Designing a minibinder against a bacterial GIY-YIG domain-containing protein

How can a small protein grip a surface that mixes backbone hydrogen-bonding groups, oily side chains and charges? Polar groups need new partners when they give up water, while nonpolar groups need a matching shape. That is the problem posed by this site on a bacterial GIY-YIG domain-containing protein, where a strand lies beside helices. Every structure and outcome here comes from computation, not from measurement.

The target sequence: MLKQHHYYVYIMASINKVLYIGVTNSFVRRVMQHRSGNFEGFSHKYKTTKIVYFESFTDINLAINREKELKKYRREKKVELIEAVNIYWRDLYEDIVLLSKRTR

The starting 70-residue minibinder: MTNLERLKKAFPDKEVIQESENGFIFSDKNEPDPKKITLRLKNGIIIIQAEEPEGLSEMPVKFAKVMREQ

This is the structural model for those sequences.
């Protein structure tokens, strides 16, 4: 049985659509930290508590490079990506919990 | 036209394989052991799993247009 590592590049949003971009190998736990306000000062200050977009990778270097690429996007392009996959800006927390169980 | 045929037309540089009703695997044509990008439409959202980052900025947008055509 082969164990596969998963790395996630993700976008959190506030109610006013202030955006935070990150990368993690502990996706559900990291999103919970954002939701509770126990993550870095930006998340606490701007209340970026909704997970609105994510991409899954099996290679950490690809995930890190993708995170850097997304951080360079202008806001309009970030919004385009979010709305392509999540047109209503739903909080995707339940979806990531289900995904983590299925990728086991 | 089926969604598979429409996706092959929209991504002519990719091999496109349907894995489920609304899930599709994309890879570069004629590559040995090509890197894969999987796009799935589920419950109104697109789930992205990628072994490579190339084209990801364009692929979800194009995929969404094909799958959500009215």
């Amino acid at each position: 049985m082969l164990k596969q590592h998963h790395y996630y590049v993700y976008i959190m949003a506030s109610i006013n659509k202030v955006l935070y971009i990150g990368v993690t190998n502990s996706f559900v736990r990291r999103v919970m930290q954002h939701r509770s306000g126990n993550f870095e000062g930006f998340s606490h200050k701007y209340k970026t508590t909704k997970i609105v977009y994510f991409e899954s990778f099996t290679d950490i270097n690809l995930a890190i490079n993708r995170e850097k690429e997304l951080k360079k996007y202008r806001r309009e392009k970030k919004v385009e990506l979010i709305e392509a996959v999540n047109i209503y800006w739903r909080d995707l927390y339940e979806d990531i919990v289900l995904l983590s169980k299925r990728t086991r | 036209m089926t969604n598979l045929e429409r996706l092959k037309k929209a991504f002519p540089d990719k091999e496109v394989i349907q894995e489920s009703e609304n899930g599709f695997i994309f890879s570069d044509k004629n590559e040995p052991d090509p890197k894969k990008i999987t796009l799935r439409l589920k419950n109104g959202i697109i789930i992205i799993q990628a072994e490579e980052p190339e084209g990801l900025s364009e692929m979800p947008v194009k995929f969404a247009k094909v799958m959500r055509e009215q």

In the starting model, the binder's fourth strand forms backbone hydrogen bonds with target Ser56 and Val85, and its second helix lies against target Phe57, Arg66, Tyr73 and Ala84. Each trial makes replacements in the best binder so far, called the template.

True or false: L56Q+S57E+P60L+R68L changes predicted binding very little? In the binder's second helix, Leu56 rests on target Phe57 and Arg66, Ser57 meets target Tyr73, Pro60 grazes target Ala84 and Val85, and Arg68 hydrogen-bonds to the target's Ala84 backbone.

Result: False; predicted binding deteriorates sharply. No reliable complex emerges, and the blame cannot be divided among the four replacements.

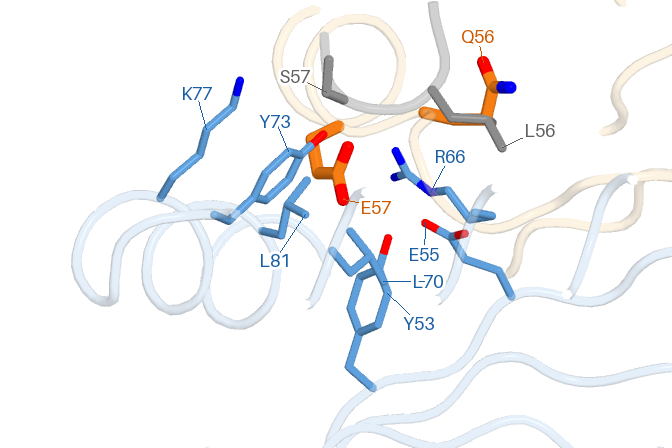
S57E and L56Q overlaid on the template's pose near target Arg66 and Tyr73, with old side chains gray, new ones orange and target residues blue. Each close-up shows one of several predicted models, with close polar atoms joined by dashes; some don't hold up in repeat predictions, and the text doesn't count them.

Is R68K alone good or bad for binding? It changes the binder arginine that bonds to the backbone of target Ala84.

Result: Bad, by prediction, and the binder's placement becomes uncertain. Lysine keeps the positive charge, so arginine's reach or hydrogen-bonding geometry probably matters.

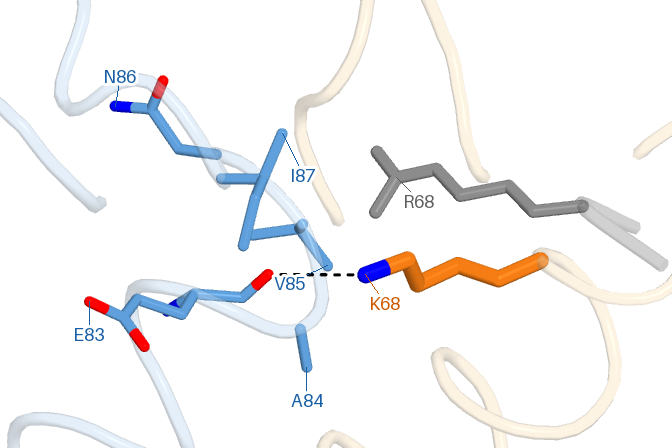
R68K beside target Ala84, Val85 and Ile87.

If V61R+R68E were built, would it beat the template? Binder Val61 leans on target Ala84, the residue to which binder Arg68 bonds.

Result: Probably not; it is predicted to fall far short, with no dependable pose. Glutamate cannot donate arginine's hydrogen bond, a plausible cause, though the bulk added at position 61 may contribute.

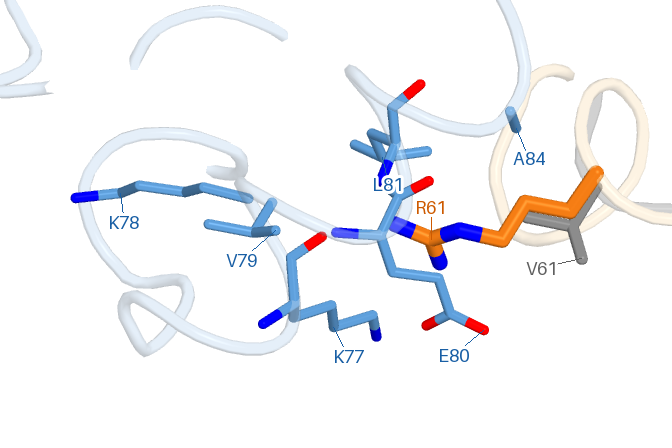
V61R overlaid on the template's pose near target Glu80, Leu81 and Ala84.

True or false: V61S, which alters only the valine against target Ala84, would outperform the template?

Result: False; the two are predicted to tie. The serine only brushes target Ala84, while binder Ser57 trades packing against target Tyr73 for a hydrogen bond to it. Valine's contact seems dispensable, but the template stays unchanged.

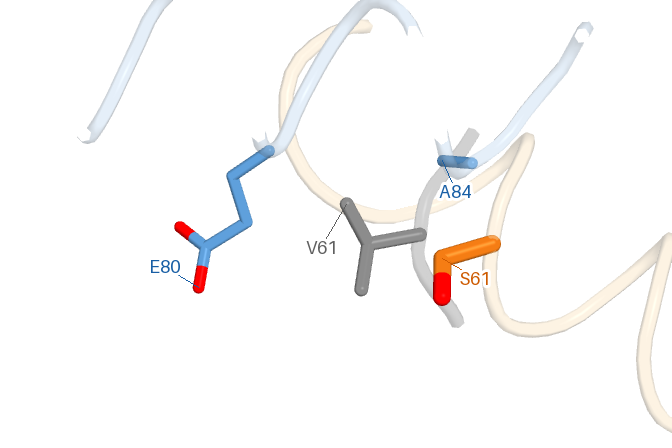
V61S beside target Glu80 and Ala84.

Which should bind more tightly, L56D or the template, whose leucine lies against target Phe57 and Arg66?

Result: The template, by a wide predicted margin. The variant has no convincing pose. Although a nearby arginine might attract aspartate, this spot probably needs nonpolar surface against the aromatic ring and the arginine's carbon chain.

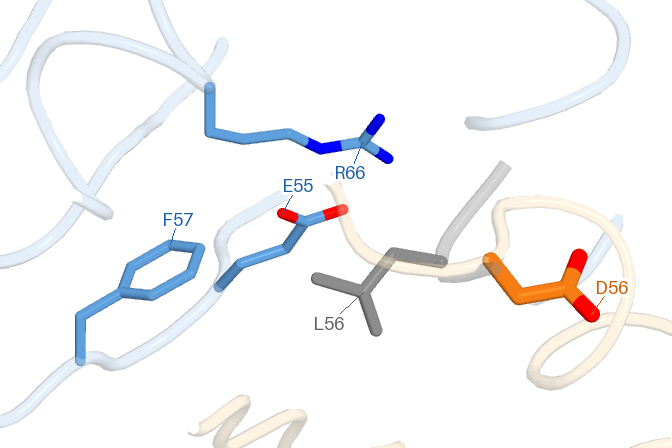
L56D beside target Glu55, Phe57 and Arg66.

What does N43T+A50F+E51D+L56Y do to binding? Binder Asn43 grazes target Arg90, and binder Glu51 grazes target Thr58 and Leu62. Binder Ala50 pairs its backbone with target Ser56 and, like binder Leu56, touches target Phe57.

Result: Predicted binding is reduced, and the docking is uncertain. Two new aromatic rings may crowd target Phe57, though neither is tested alone.

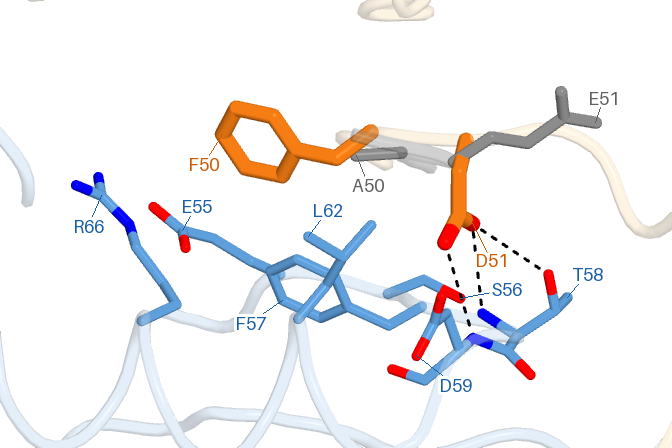
A50F and E51D near target Ser56, Phe57 and Leu62.

True or false: I46T+L56E+V61R+R68W makes little difference to binding? Binder Ile46 packs against target Val85 and shares a backbone hydrogen bond with it; the three helix residues contact target Phe57, Arg66 and Ala84.

Result: False; computed binding deteriorates greatly, without a trustworthy pose. Three nonpolar side chains become polar or charged as binder Arg68 disappears, so several losses may combine.

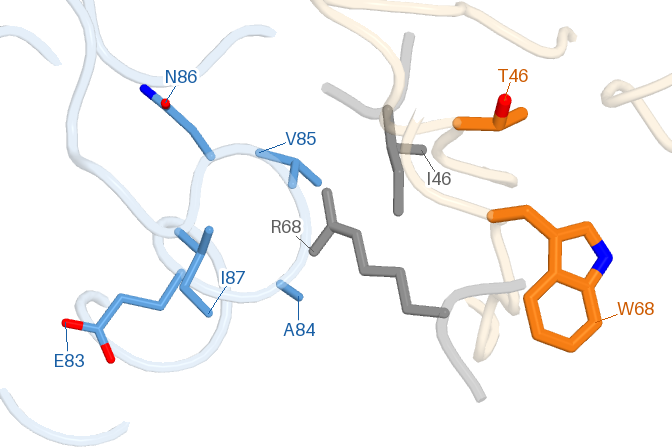
R68W and I46T overlaid on the template's pose near target Ala84, Val85 and Ile87.

Good or bad for binding: Q49E+E54K? Binder Gln49 rests against target Ser56, while binder Glu54, in a loop, has no steady target contact.

Result: Good, with a large predicted gain, and this variant becomes the template. Binder Glu49 only skims target Ser56, but binder Leu56 and Ser57 gain hydrogen bonds involving backbone atoms with target Arg66 and Lys77, respectively. The rearranged charges may help seat the helix, though neither replacement can be credited alone.

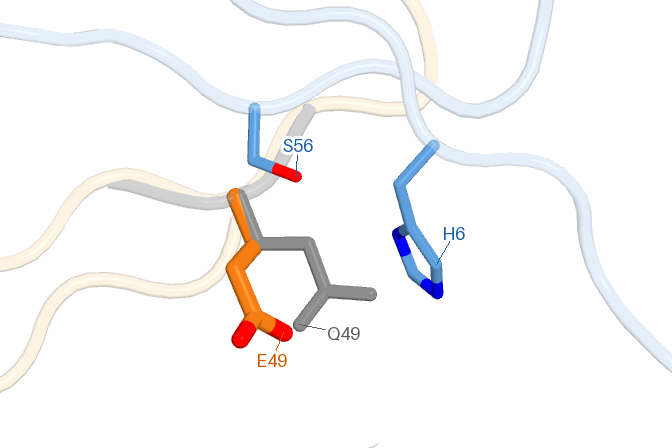
Q49E beside target His6 and Ser56.

Would N43L+I45E, if built, beat the new template? Binder Asn43 now makes a backbone hydrogen bond with target Arg90, and binder Ile45 nestles against target Asn86, Leu92 and Asp95.

Result: Probably not; it is expected to fall far short. No clear binding mode appears. Glutamate beside target Leu92 and Asp95 could suffer both burial and repulsion, and the loop replacement may add to the cost.

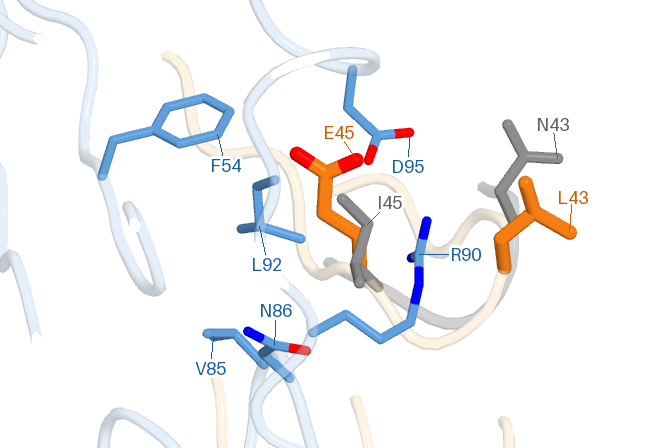
I45E and N43L overlaid on the template's pose near target Arg90, Leu92 and Asp95.

True or false: I46V, which shortens the binder side chain lying on target Val85, would outperform the template?

Result: False; it is predicted to underperform badly. Valine keeps both the backbone bond and the packing with target Val85. Elsewhere, however, binder Pro53, Ser57 and Ala64 lose contacts with target Arg66, Lys77 and Ala84, respectively. Isoleucine's extra carbon may help set the position of the whole binder.

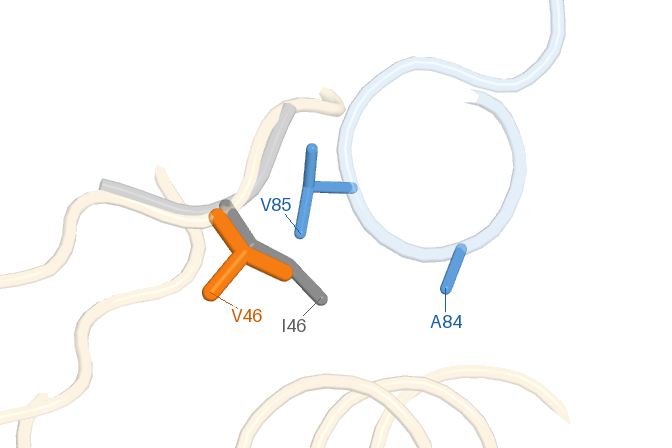
I46V beside target Ala84 and Val85.

Which should bind more tightly, G44Y+I48W+A50V+P53D or the template? Binder Gly44 skims target Val85. Binder Ile48 and Ala50 pair with target Ser56 and cover target Tyr53, Glu55 and Phe57, while binder Pro53 touches target Phe57, Leu62 and Arg66.

Result: The template, by far, in the prediction. The variant cannot be placed reliably. Added bulk may obstruct strand pairing, and aspartate may suit the largely oily patch poorly.

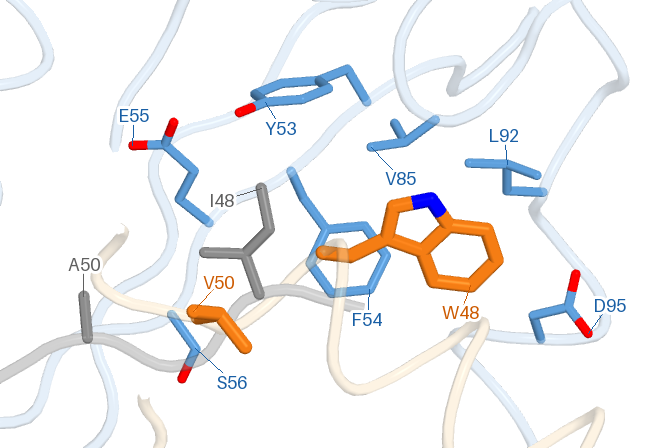
I48W and A50V near target Tyr53, Glu55 and Ser56.

What is the consequence of A50P, at the binder alanine that touches target Phe57 and pairs with target Ser56?

Result: Greatly reduced predicted binding, with no settled pose. Proline lacks a backbone amide hydrogen and restricts the chain's shape, so it likely disrupts the strand pairing.

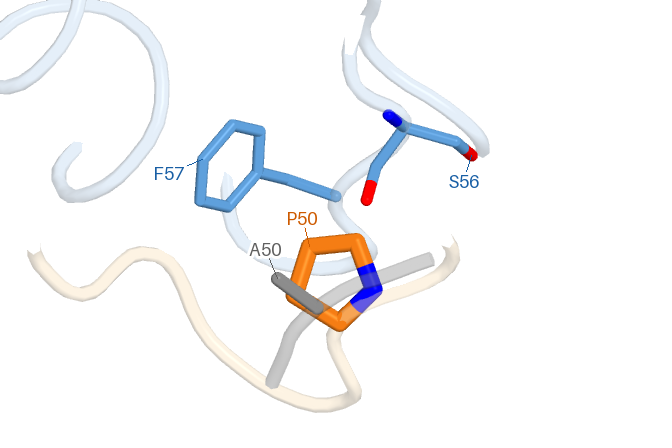
A50P overlaid on the template's pose beside target Ser56 and Phe57.

True or false: I45T+A50E+E51Y+V61G leaves binding nearly unchanged? Binder Ile45 meets target Asn86, Leu92 and Asp95, and binder Ala50 meets target Ser56 and Phe57. Binder Glu51 grazes target Leu62, and binder Val61 contacts target Glu80 and Ala84.

Result: False; modelled binding drops steeply and the pose is unresolved. Polar groups at packed strand positions and a helix-loosening glycine are all possible causes.

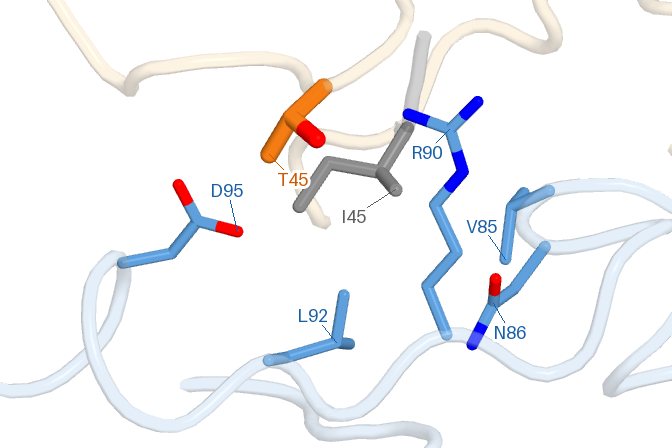
I45T near target Asn86, Leu92 and Asp95.

Is P53I good or bad for binding? This binder loop proline sits against target Phe57, Leu62 and Arg66.

Result: Good; predicted binding improves, and P53I joins the template. Isoleucine keeps those contacts and reaches target Asn65. Binder Ser57 gains hydrogen bonds to target Arg66 and Tyr73 while losing its bond to target Lys77. The branched nonpolar side chain probably fills this patch more fully.

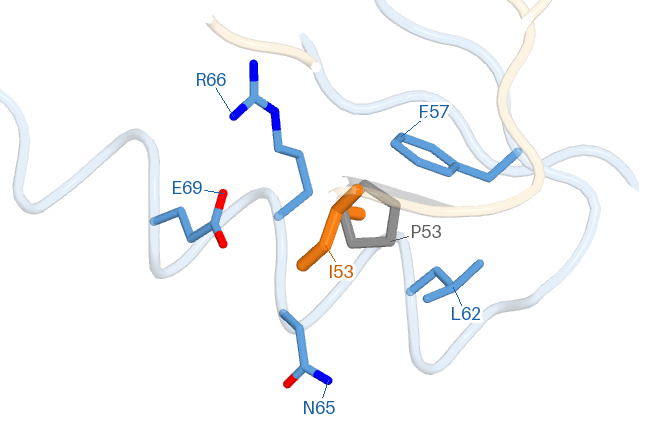
P53I among target Phe57, Leu62, Asn65 and Arg66.

Assuming I53W were built, would it beat the template, whose isoleucine covers target Phe57, Leu62, Asn65 and Arg66?

Result: Probably not; its predicted binding is far worse. Tryptophan keeps all those neighbours and adds target Glu69, so the contacts do not explain the loss. Its large, rigid ring may fit awkwardly where isoleucine fits well.

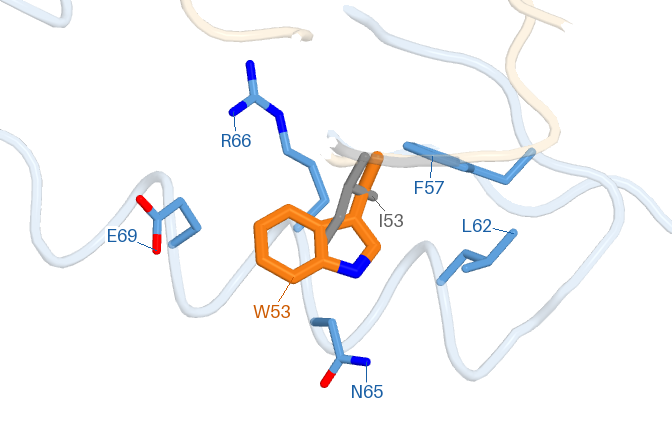
I53W among target Phe57, Leu62, Arg66 and Glu69.

True or false: I37V would outperform the template? Binder Ile37, in the third strand, makes no lasting contact with the target.

Result: False; the prediction is a tie. Valine also stays clear of the target, which likely explains the indifference. The template keeps isoleucine.

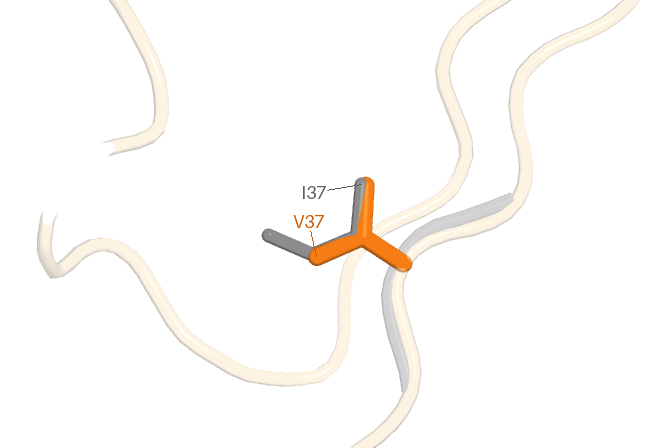
I37V, with no target residue close enough to be drawn.

Which should hold the target more tightly, I45M+A50K or the template? Binder Ile45 touches target Asn86, Leu92 and Asp95, and binder Ala50 adjoins target Ser56 and Phe57.

Result: The template is predicted to be much the tighter binder; the variant finds no reliable position. Lysine may be too long or too charged for alanine's place, although methionine could share the blame.

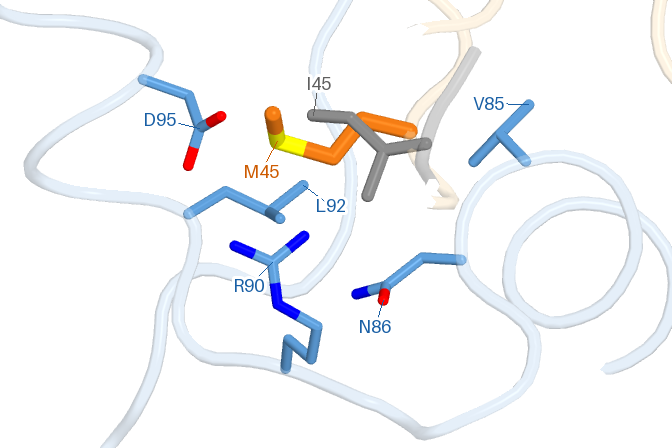
I45M overlaid on the template's pose near target Asn86, Leu92 and Asp95.

How does N30G+L41F+E52T+P60I affect binding? Binder Asn30 and Leu41 have no steady target contacts, binder Glu52 grazes target Leu62, and binder Pro60 grazes target Ala84 and Val85.

Result: Predicted binding is enhanced, and all four replacements enter the template. Binder Ile60 now packs against target Leu81, the other three gain no contacts, and binder Val61 loses touch with target Ala84. Exchanging a helix proline for a larger nonpolar residue is a plausible benefit, but this trial does not isolate it.

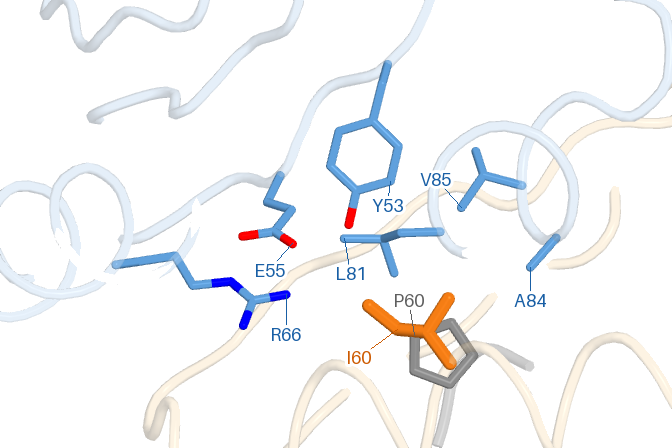
P60I near target Leu81, Ala84 and Val85.

True or false: A50F+V61D changes binding very little? Binder Ala50 still adjoins target Ser56 and Phe57, and binder Val61 rests on target Glu80.

Result: False; predicted binding deteriorates severely, leaving no credible pose. Phenylalanine may crowd the paired strands, and aspartate may repel target Glu80.

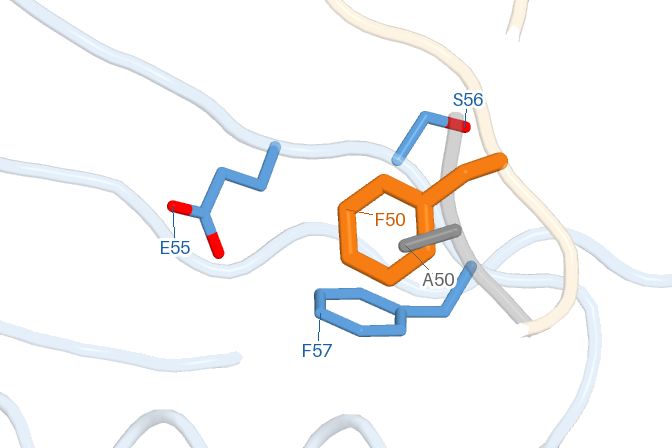
A50F beside target Glu55, Ser56 and Phe57.

The best design carries N30G+L41F+Q49E+E52T+P53I+E54K+P60I. Its interface is modelled with confidence, and its predicted binding is far better than that of the starting design.

Its sequence: MTNLERLKKAFPDKEVIQESENGFIFSDKGEPDPKKITLRFKNGIIIIEAETIKGLSEMIVKFAKVMREQ

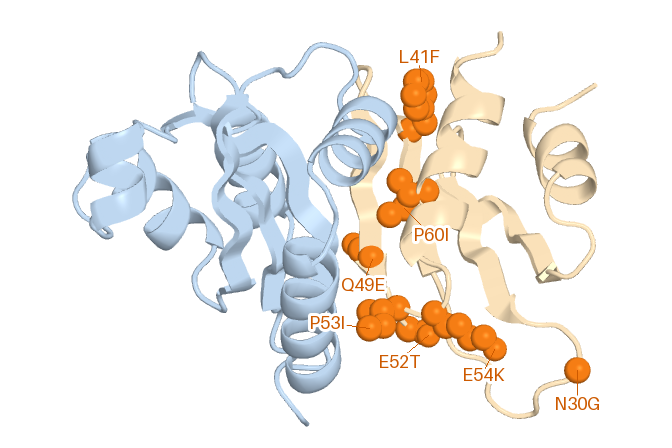
The whole final complex, with the target pale blue, the binder pale orange and side chains that differ from the start as orange spheres.

What, then, does this target want? The predictions favor a binder strand that pairs its backbone with target Val85 through position 46 and with target Ser56 through positions 48 and 50. Isoleucines at binder positions 45 to 48 supply the packing, and even valine is a poor substitute at 46. Alanine is the safest choice at 50: every variant that changes it loses, although only proline is tested alone.

Beyond the strand, the predictions favor medium-sized nonpolar side chains, binder Ile53 and Leu56, against target Phe57 and Arg66, and binder Arg68 reaching the backbone of target Ala84 and Val85. In the best model, binder Ser57 hydrogen-bonds to target Arg66 and Tyr73, and binder Glu58 forms a salt bridge with target Lys77. Binder Glu49 and Lys54 are favored as a pair, and binder Ile60, against target Leu81, as part of its group.

In the binder, the predictions argue against proline at 50, tryptophan at 53, aspartate at 56 and lysine at 68. Less directly, they also discourage added charge or bulk at the packed strand positions 45, 48 and 50.